# Antibody Fv designs against a HigB family toxin

The target was a type II toxin-antitoxin system HigB family toxin from Bacteroidota: MIIVNQRLVDEFSFKNASTRRSLATWRKITEEAIWKKKLDVIKSFPNAKMLANNRARFEIIHNKFRLIGQIYYDQKIVEIRFIGTHNEYDKIDPSTV

The starting Fv, numbered sequentially along each chain, was: VH: QVQLQQSGPGLVKPSQTLSLTCGISGDSITSSGSDWNWLRQSPSRGLEWLGRTVYYYKWSNDYAVSMKSRITINPDTSRNQFSLQLNSVTPEDTAVYYCARISHKETGSTLEKDPVWGRGTLVTVSS VL: QSVLTQPPSASGTPGQRVTISCSGSSSNTRIAGANWYQQVPGKPPKLLIYYDRNRPSGVSDRFSGSKSGTSASLAISGLQSEDEADYYCEAWDVRLSEDVFGGGTKLTVL

Folding the sequences together gives this model.
Amino acid sequence: MIIVNQRLVDEFSFKNASTRRSLATWRKITEEAIWKKKLDVIKSFPNAKMLANNRARFEIIHNKFRLIGQIYYDQKIVEIRFIGTHNEYDKIDPSTV
Amino acid sequence: QVQLQQSGPGLVKPSQTLSLTCGISGDSITSSGSDWNWLRQSPSRGLEWLGRTVYYYKWSNDYAVSMKSRITINPDTSRNQFSLQLNSVTPEDTAVYYCARISHKETGSTLEKDPVWGRGTLVTVSS
Amino acid sequence: QSVLTQPPSASGTPGQRVTISCSGSSSNTRIAGANWYQQVPGKPPKLLIYYDRNRPSGVSDRFSGSKSGTSASLAISGLQSEDEADYYCEAWDVRLSEDVFGGGTKLTVL
């Protein structure tokens, strides 16, 4: 998949050093994957939750951090919409970020 | 339709501060998913990204490593604009300066990259 | 300091197909999704191709993009006199956490 808006991951990794390895792993798996359907996302990330509007929520360092990507299956694009702590996640609408 | 209006002096003396402003119409500077960028272009170096400001639950700034010690980009939400300040300029900072909004739009199940550029401002650094 | 390398010039005759390459300047260069811009003198850059192969609405299908390994390519089919311009590749450099541009290619239509 092509990851769009990777800046959010880079900024978060820089500010949250404990996440750097986990986010690098997430990036590598995602870049190497080809997702054609929701099941393919779950095969890559078994703990991911599929959301409405072709979005997925990924867990980083168990459930301490959350990443929302919007998936454009035909273009093979994952657009980063949000990354933050679970507390920051509780303050947003996952469908509109 | 989104438009960017650049303003600022076209001549700056060496060692002074270059200051430019980019006004935004047709969009809000706090719009989700939009990055507000400054770039420049010279015959010797081509196109260079200088940095950006973005609103993501709070304001964040990113600067090119080569510029980080001299550059400041400031949003102004009340005027719906953002500025560039480049300190301690030399003749090597002579370039056409652009502001740009980098954003995306969705058309059906398709993501489209939707950049909007200002017209450019020639800034000459000379004694 | 360009991380992306392009040929400085290219040329073709009307009706021909021309390709412009864009590659990382070192083995450690990692780019995510190549974008292509056209620039005519006195105008800001115009987006032609985004994220390797996608074309914005209103851009002619004579323009196409591809990527192979660390190298990206822009192709212009059915070359026209109005295609005479400068062409730039751009990408996010994952290692630098910066947007990086190629040095540009001046296309001449003969």

All structures and binding outcomes here came from computation, and none was measured experimentally.

## 1. Light-chain Y50S/S97T

With light-chain Y50S/S97T, the Fv was predicted to bind more weakly than the starting design, which remained the template (the best design so far). Framework Y50 had grazed target Q75, and serine lost that contact. In CDR-L3, threonine rested more fully against target D10 than serine had. The effects of the two replacements could not be separated.

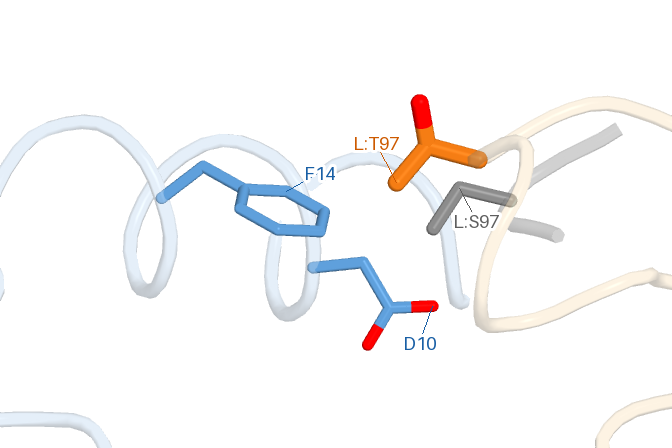
Light-chain S97T is shown near target D10 and F14, with the old side chain gray, the new one orange and target residues blue. Throughout, dashed lines are the polar contacts of just the one model drawn; the text goes by what most predictions agree on, which may be fewer bonds.

## 2. Heavy-chain L111N

Heavy-chain L111N made binding far less likely, by the model. This CDR-H3 leucine had nestled against target strand residues V4, Y72, I77 and E79, while its backbone hydrogen-bonded to Q75. The candidate could not be placed reliably, probably because a polar amide suited this largely nonpolar patch poorly.

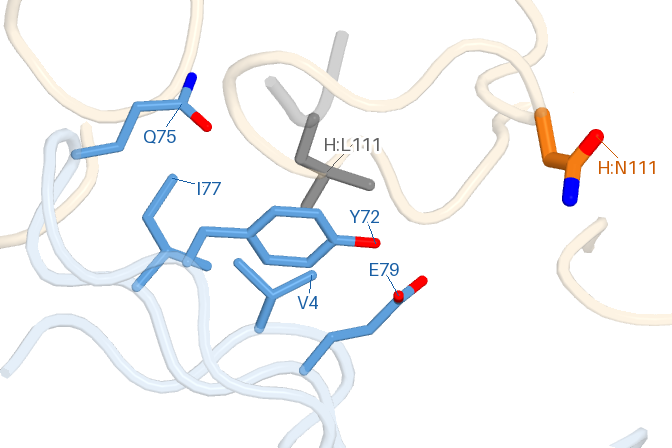
Heavy-chain L111N is overlaid on the template's pose beside target V4, Y72, Q75, I77 and E79.

## 3. Heavy-chain L111D

Heavy-chain L111D was predicted to destabilize the complex severely, and its binding geometry was also uncertain. Aspartate would have removed leucine's hydrophobic surface and brought a negative charge near target E79, a plausible added penalty. The template kept L111.

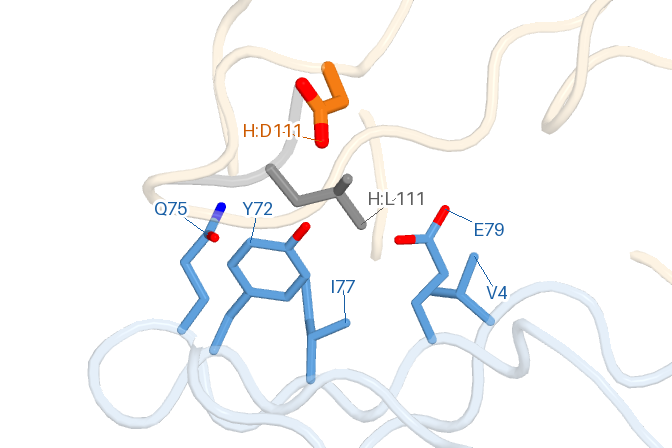
Heavy-chain L111D is superimposed on the template's pose with target V4, Y72, Q75, I77 and E79.

## 4. Light-chain D99T

The light-chain D99T candidate was predicted to bind more tightly and became the template. Neither residue at this CDR-L3 position touched the target consistently. Elsewhere, heavy-chain Y57 gained a hydrogen bond to the backbone of target I83 and lost contact with I92. Any benefit from removing the charge was presumably indirect, as the local contacts did not explain it.

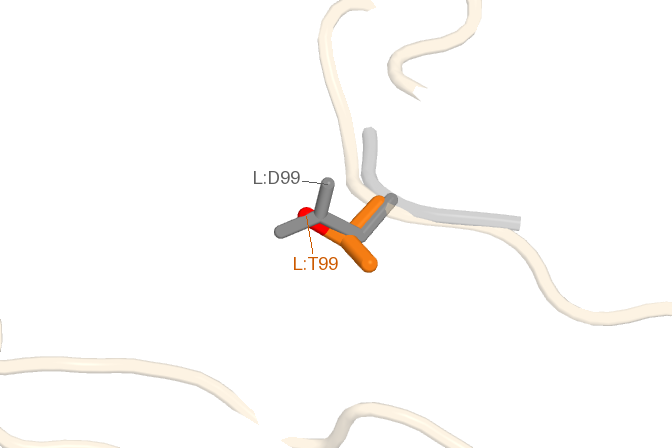
Light-chain D99T is shown with no target residue close enough to draw.

## 5. Heavy-chain D35P and light-chain Y51A

Combining heavy-chain D35P with light-chain Y51A gave much weaker predicted binding. D35 in CDR-H1 had formed a salt bridge with target R7, and Y51 in CDR-L2 had covered target I2, V4 and I77. Proline cannot pair with a charge, and alanine lacks the ring to span that hydrophobic surface. No dependable pose emerged, and either replacement could have been responsible.

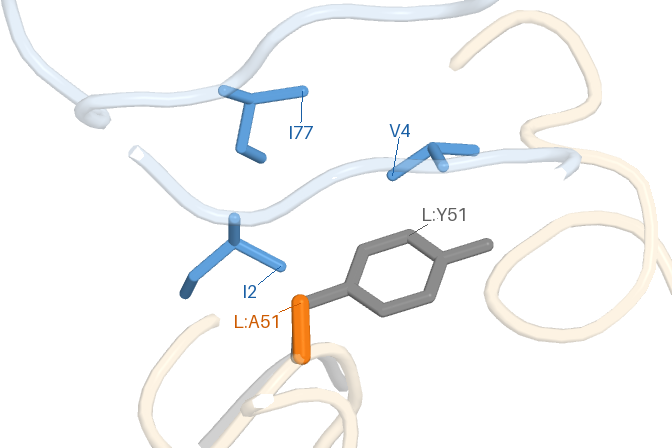
Light-chain Y51A is laid onto the template's pose next to target I2, V4 and I77.

## 6. Heavy-chain S60R

Heavy-chain S60R left predicted binding about the same and was not kept. The CDR-H2 serine had only brushed target E11, whereas arginine formed a salt bridge with it but also approached the positive target K15. Heavy-chain W49 gained contact with target R7, while heavy-chain D35 lost its bridge to R7 and Y57 its bond to target I83. Gains and losses may have cancelled.

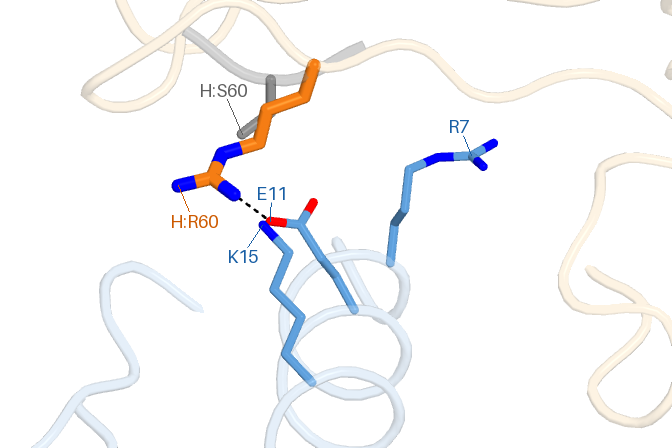
Heavy-chain S60R is shown with target R7, E11 and K15.

## 7. Heavy-chain Y57L and light-chain Y50D

Together, heavy-chain Y57L and light-chain Y50D were predicted to destabilize the complex. Y57 in CDR-H2 had leaned on target F82 and hydrogen-bonded to the I83 backbone; leucine, shorter and without a hydroxyl, did neither. Light-chain D50 lost tyrosine's faint contact with target Q75, and light-chain N54 lost its hydrogen bond to the same residue. Neither tyrosine could be singled out as the cause.

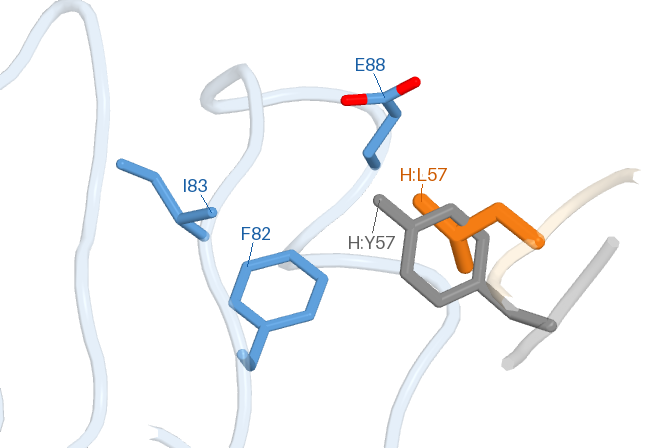
Heavy-chain Y57L is shown near target F82, I83 and E88.

## 8. Heavy-chain S109L

By the model, heavy-chain S109L was about as likely to bind as the template, which stayed in place. The CDR-H3 serine had skimmed target Y72, D74 and Q75, and leucine skimmed target N54, Y72 and Q75. The larger side chain apparently found no pocket to fill.

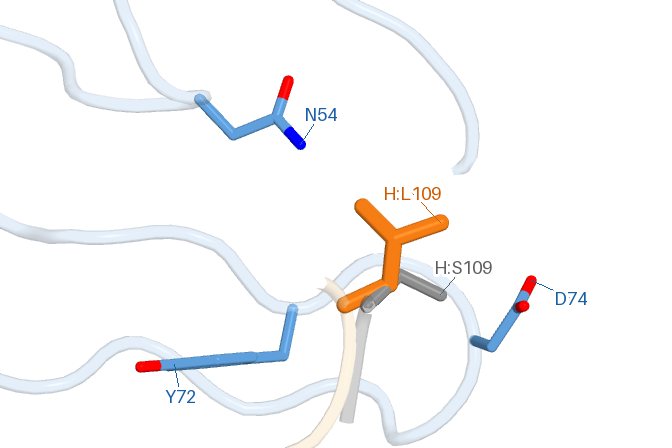
Heavy-chain S109L is shown beside target N54, Y72 and D74.

## 9. Light-chain G33I

Light-chain G33I was predicted to bind far more weakly. The CDR-L1 glycine had made marginal contact with target I2, and isoleucine pressed directly against it. However, light-chain Y51 lost target I2 and I77, and light-chain D52 lost I2. The added bulk seemed to crowd CDR-L2 away from the strands it had covered.

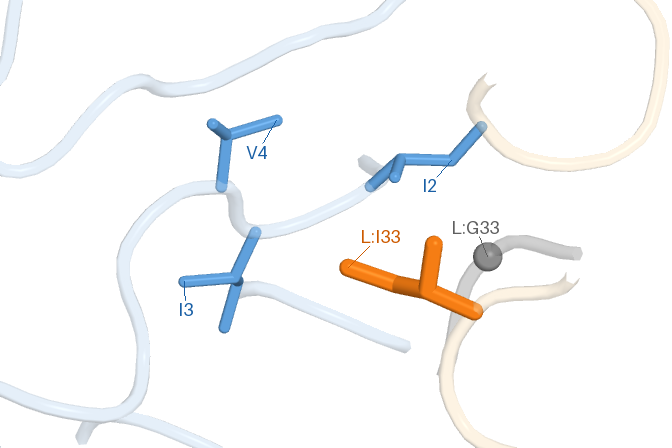
Light-chain G33I is shown with target I2, I3 and V4.

## 10. Heavy-chain V54N

Predicted binding was essentially unchanged by heavy-chain V54N, so the template stood. Valine and asparagine at this CDR-H2 position both sat at the fringe of target R7, suggesting that a hydrophobic side chain was not required there. Light-chain W92 lost contact with target Q6, and light-chain S97 with target D10, at no evident net cost.

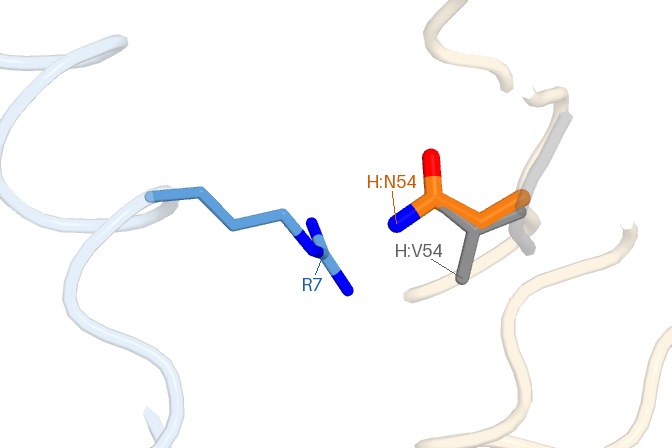
Heavy-chain V54N is shown next to target R7.

## 11. Heavy-chain S32G and light-chain R53S

Heavy-chain S32G with light-chain R53S neither stabilized nor destabilized the modelled complex appreciably, and both were set aside. Position 32 in CDR-H1 had no lasting target contact in either form. The CDR-L2 replacement removed a positive charge near target K76, which might have eased repulsion, but heavy-chain Y57 lost its hydrogen bond to target I83.

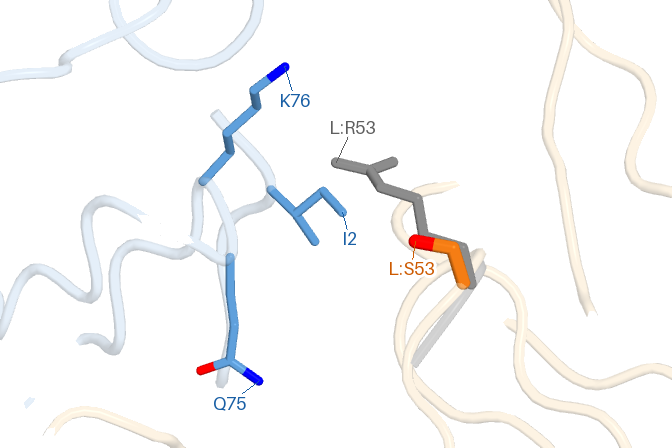
Light-chain R53S is shown near target I2, Q75 and K76.

## 12. Heavy-chain sequence retained, light-chain Y50L

Light-chain Y50L made the Fv less likely to bind, by the model. Leucine gave up tyrosine's glancing contact with target Q75. In the heavy chain, D35 lost its salt bridge to target R7, E106 its hydrogen bond to Y72, and L111 its contact with E79. Every candidate lacking Y50 had fared worse, and this single replacement suggested that the framework ring helped position the binding loops.

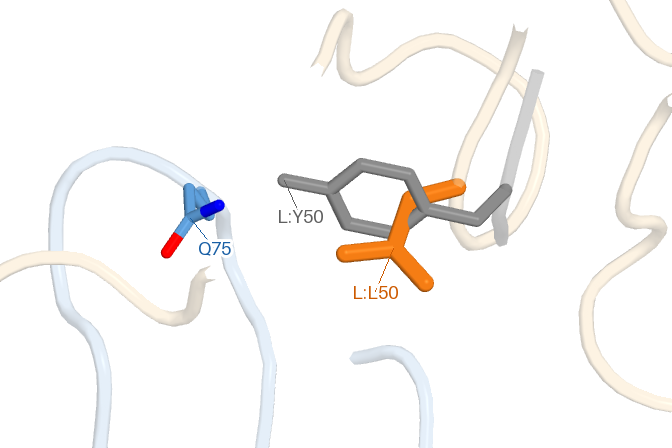
Light-chain Y50L is shown beside target Q75.

## 13. Heavy-chain V54A

Heavy-chain V54A was predicted to stabilize the complex and was carried forward as the template. Alanine, like valine, only grazed target R7, but nearby heavy-chain Y57 gained contact with target V97. Since the mid-sized asparagine had been neutral, a smaller side chain may have given CDR-H2 room to settle.

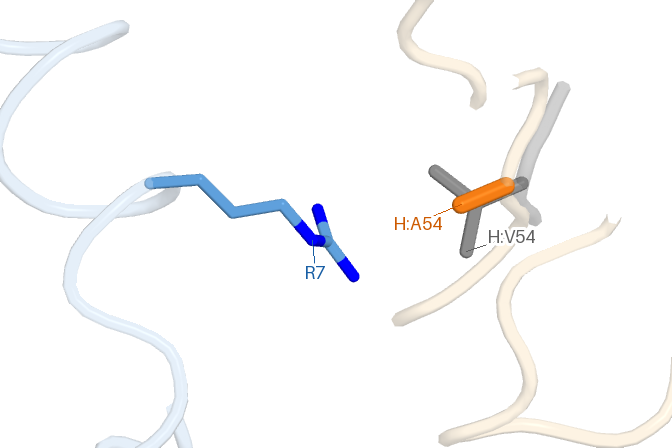
Heavy-chain V54A is shown with target R7.

## 14. Heavy-chain T110I

The heavy-chain T110I candidate was predicted to bind about as tightly as the template and was not adopted. Both side chains at this CDR-H3 position lay against target Q75. Their shared beta-branched shape may have mattered more than threonine's hydroxyl.

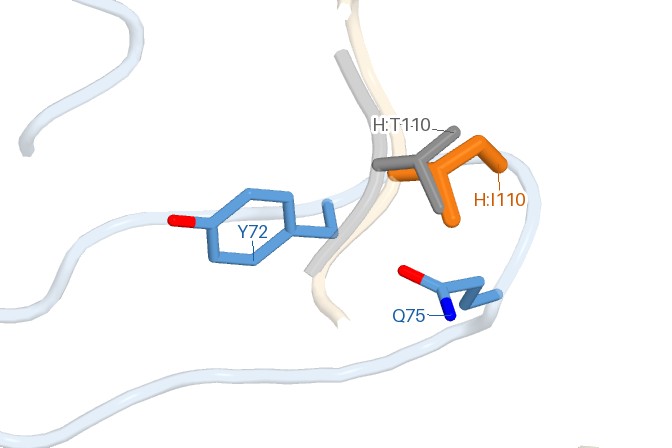
Heavy-chain T110I is shown near target Y72 and Q75.

## 15. Heavy-chain R52K/L111Y

Heavy-chain R52K/L111Y was predicted to destabilize the complex greatly. In CDR-H2, lysine stayed against the like-charged target R7, as arginine had. Y111 kept target V4, Y72 and the backbone bond to Q75, and touched I77 instead of E79. The pose shifted, separating heavy-chain Y56 from target N5 and L8, and heavy-chain Y57 from target V97. Tyrosine may have been too large for leucine's site, although R52K could also have contributed.

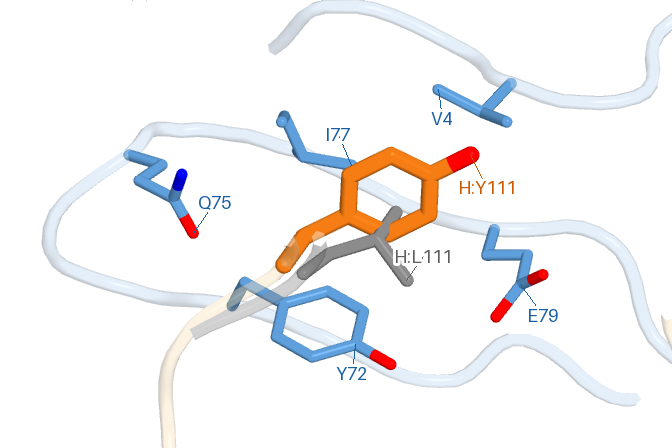
Heavy-chain L111Y is shown among target V4, Y72, Q75, I77 and E79.

## 16. Light-chain W92Y/V94S

Tighter binding was predicted for light-chain W92Y/V94S, which became the template. In CDR-L3, Y92 preserved tryptophan's contacts with target Q6 and R7 and its hydrogen bond to D10, and also rested against D10. V94 had merely brushed target Q6, whereas serine hydrogen-bonded to D10 and R27. Heavy-chain H104 also gained contact with target V4. Hydroxyls seemed well matched to this charged helical surface, though neither replacement was tested alone.

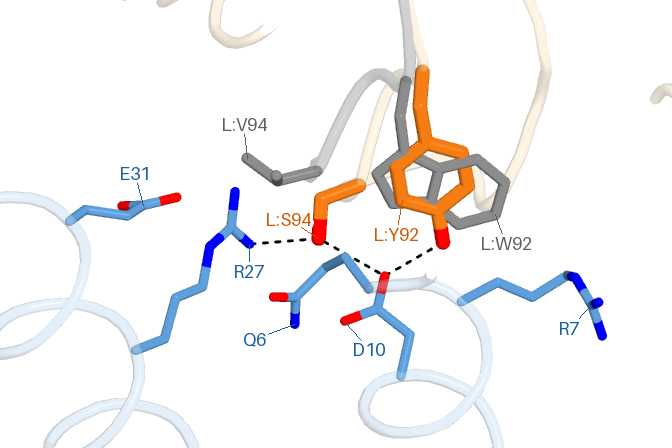
Light-chain W92Y/V94S is shown with target Q6, R7, D10, R27 and E31.

## 17. Heavy-chain T110I

On the updated template, heavy-chain T110I again made no clear difference to predicted binding and was left out. Isoleucine kept threonine's contact with target Q75, so extra hydrophobicity appeared to offer little against this polar residue.

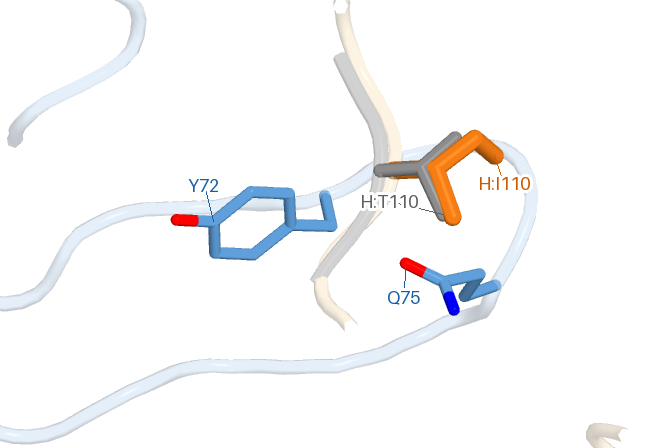
Heavy-chain T110I is shown beside target Y72 and Q75.

## 18. Heavy-chain S60I and light-chain A32K

Heavy-chain S60I plus light-chain A32K left the modelled likelihood of binding about level, and the template was retained. I60 remained at the edge of target R7 and E11 and also grazed L8. In CDR-L1, lysine formed a salt bridge with target E31, where alanine had made no lasting contact. Heavy-chain K58 also paired with target E11, and heavy-chain D62 no longer sat near that like charge. These favorable-looking contacts did not explain the flat result.

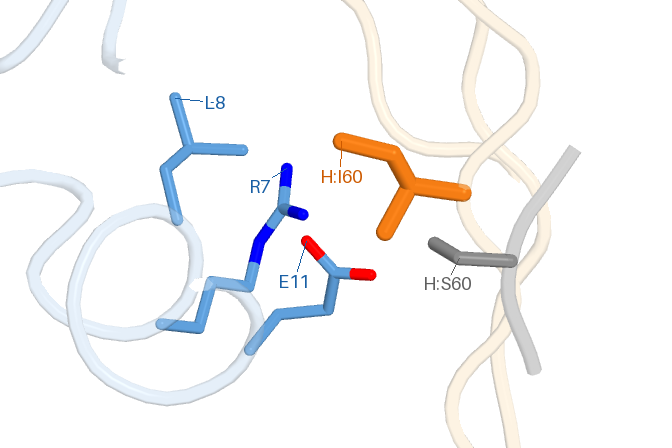
Heavy-chain S60I is shown near target R7, L8 and E11.

## The final design and what the target favors

The best design was candidate 16, carrying heavy-chain V54A and light-chain W92Y/V94S/D99T. It had a confidently modelled interface and was predicted to bind far more tightly than the start.

Its sequences were: VH: QVQLQQSGPGLVKPSQTLSLTCGISGDSITSSGSDWNWLRQSPSRGLEWLGRTAYYYKWSNDYAVSMKSRITINPDTSRNQFSLQLNSVTPEDTAVYYCARISHKETGSTLEKDPVWGRGTLVTVSS VL: QSVLTQPPSASGTPGQRVTISCSGSSSNTRIAGANWYQQVPGKPPKLLIYYDRNRPSGVSDRFSGSKSGTSASLAISGLQSEDEADYYCEAYDSRLSETVFGGGTKLTVL

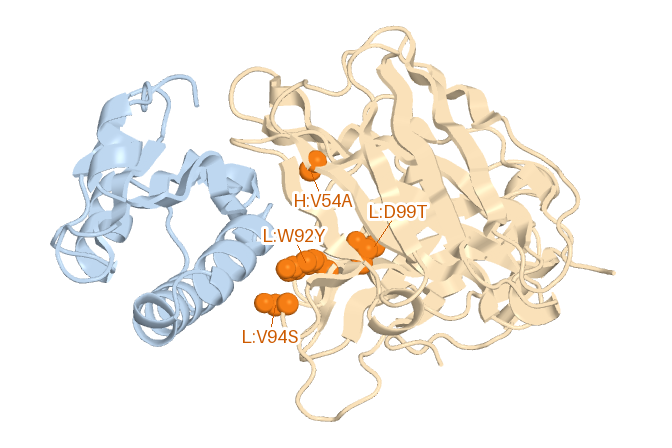
The final complex is shown with the target pale blue, the binder pale orange and the side chains that differ from the start as orange spheres.

On the target's strands, the predictions favored well-fitted nonpolar cover: heavy-chain L111 against V4, Y72 and E79, and light-chain Y51 over I2, V4 and I77. Polar partners bordered this patch, with heavy-chain E106 bonding to target Q70 and Y72, and light-chain N54 to target Q75.

On the helices, they favored an acid at heavy-chain 35 for target R7, an aromatic at heavy-chain 56 for L8, and hydroxyl-bearing residues at light-chain 92 and 94 for D10 and R27. Alanine at heavy-chain 54 and threonine at light-chain 99 helped, probably indirectly.

The predictions argued against small polar or acidic residues at heavy-chain 111, and possibly a large ring there. They also disfavored bulk at light-chain 33 and the loss of light-chain Y50. Candidates with added salt bridges to target E11 or E31 brought no net predicted gain.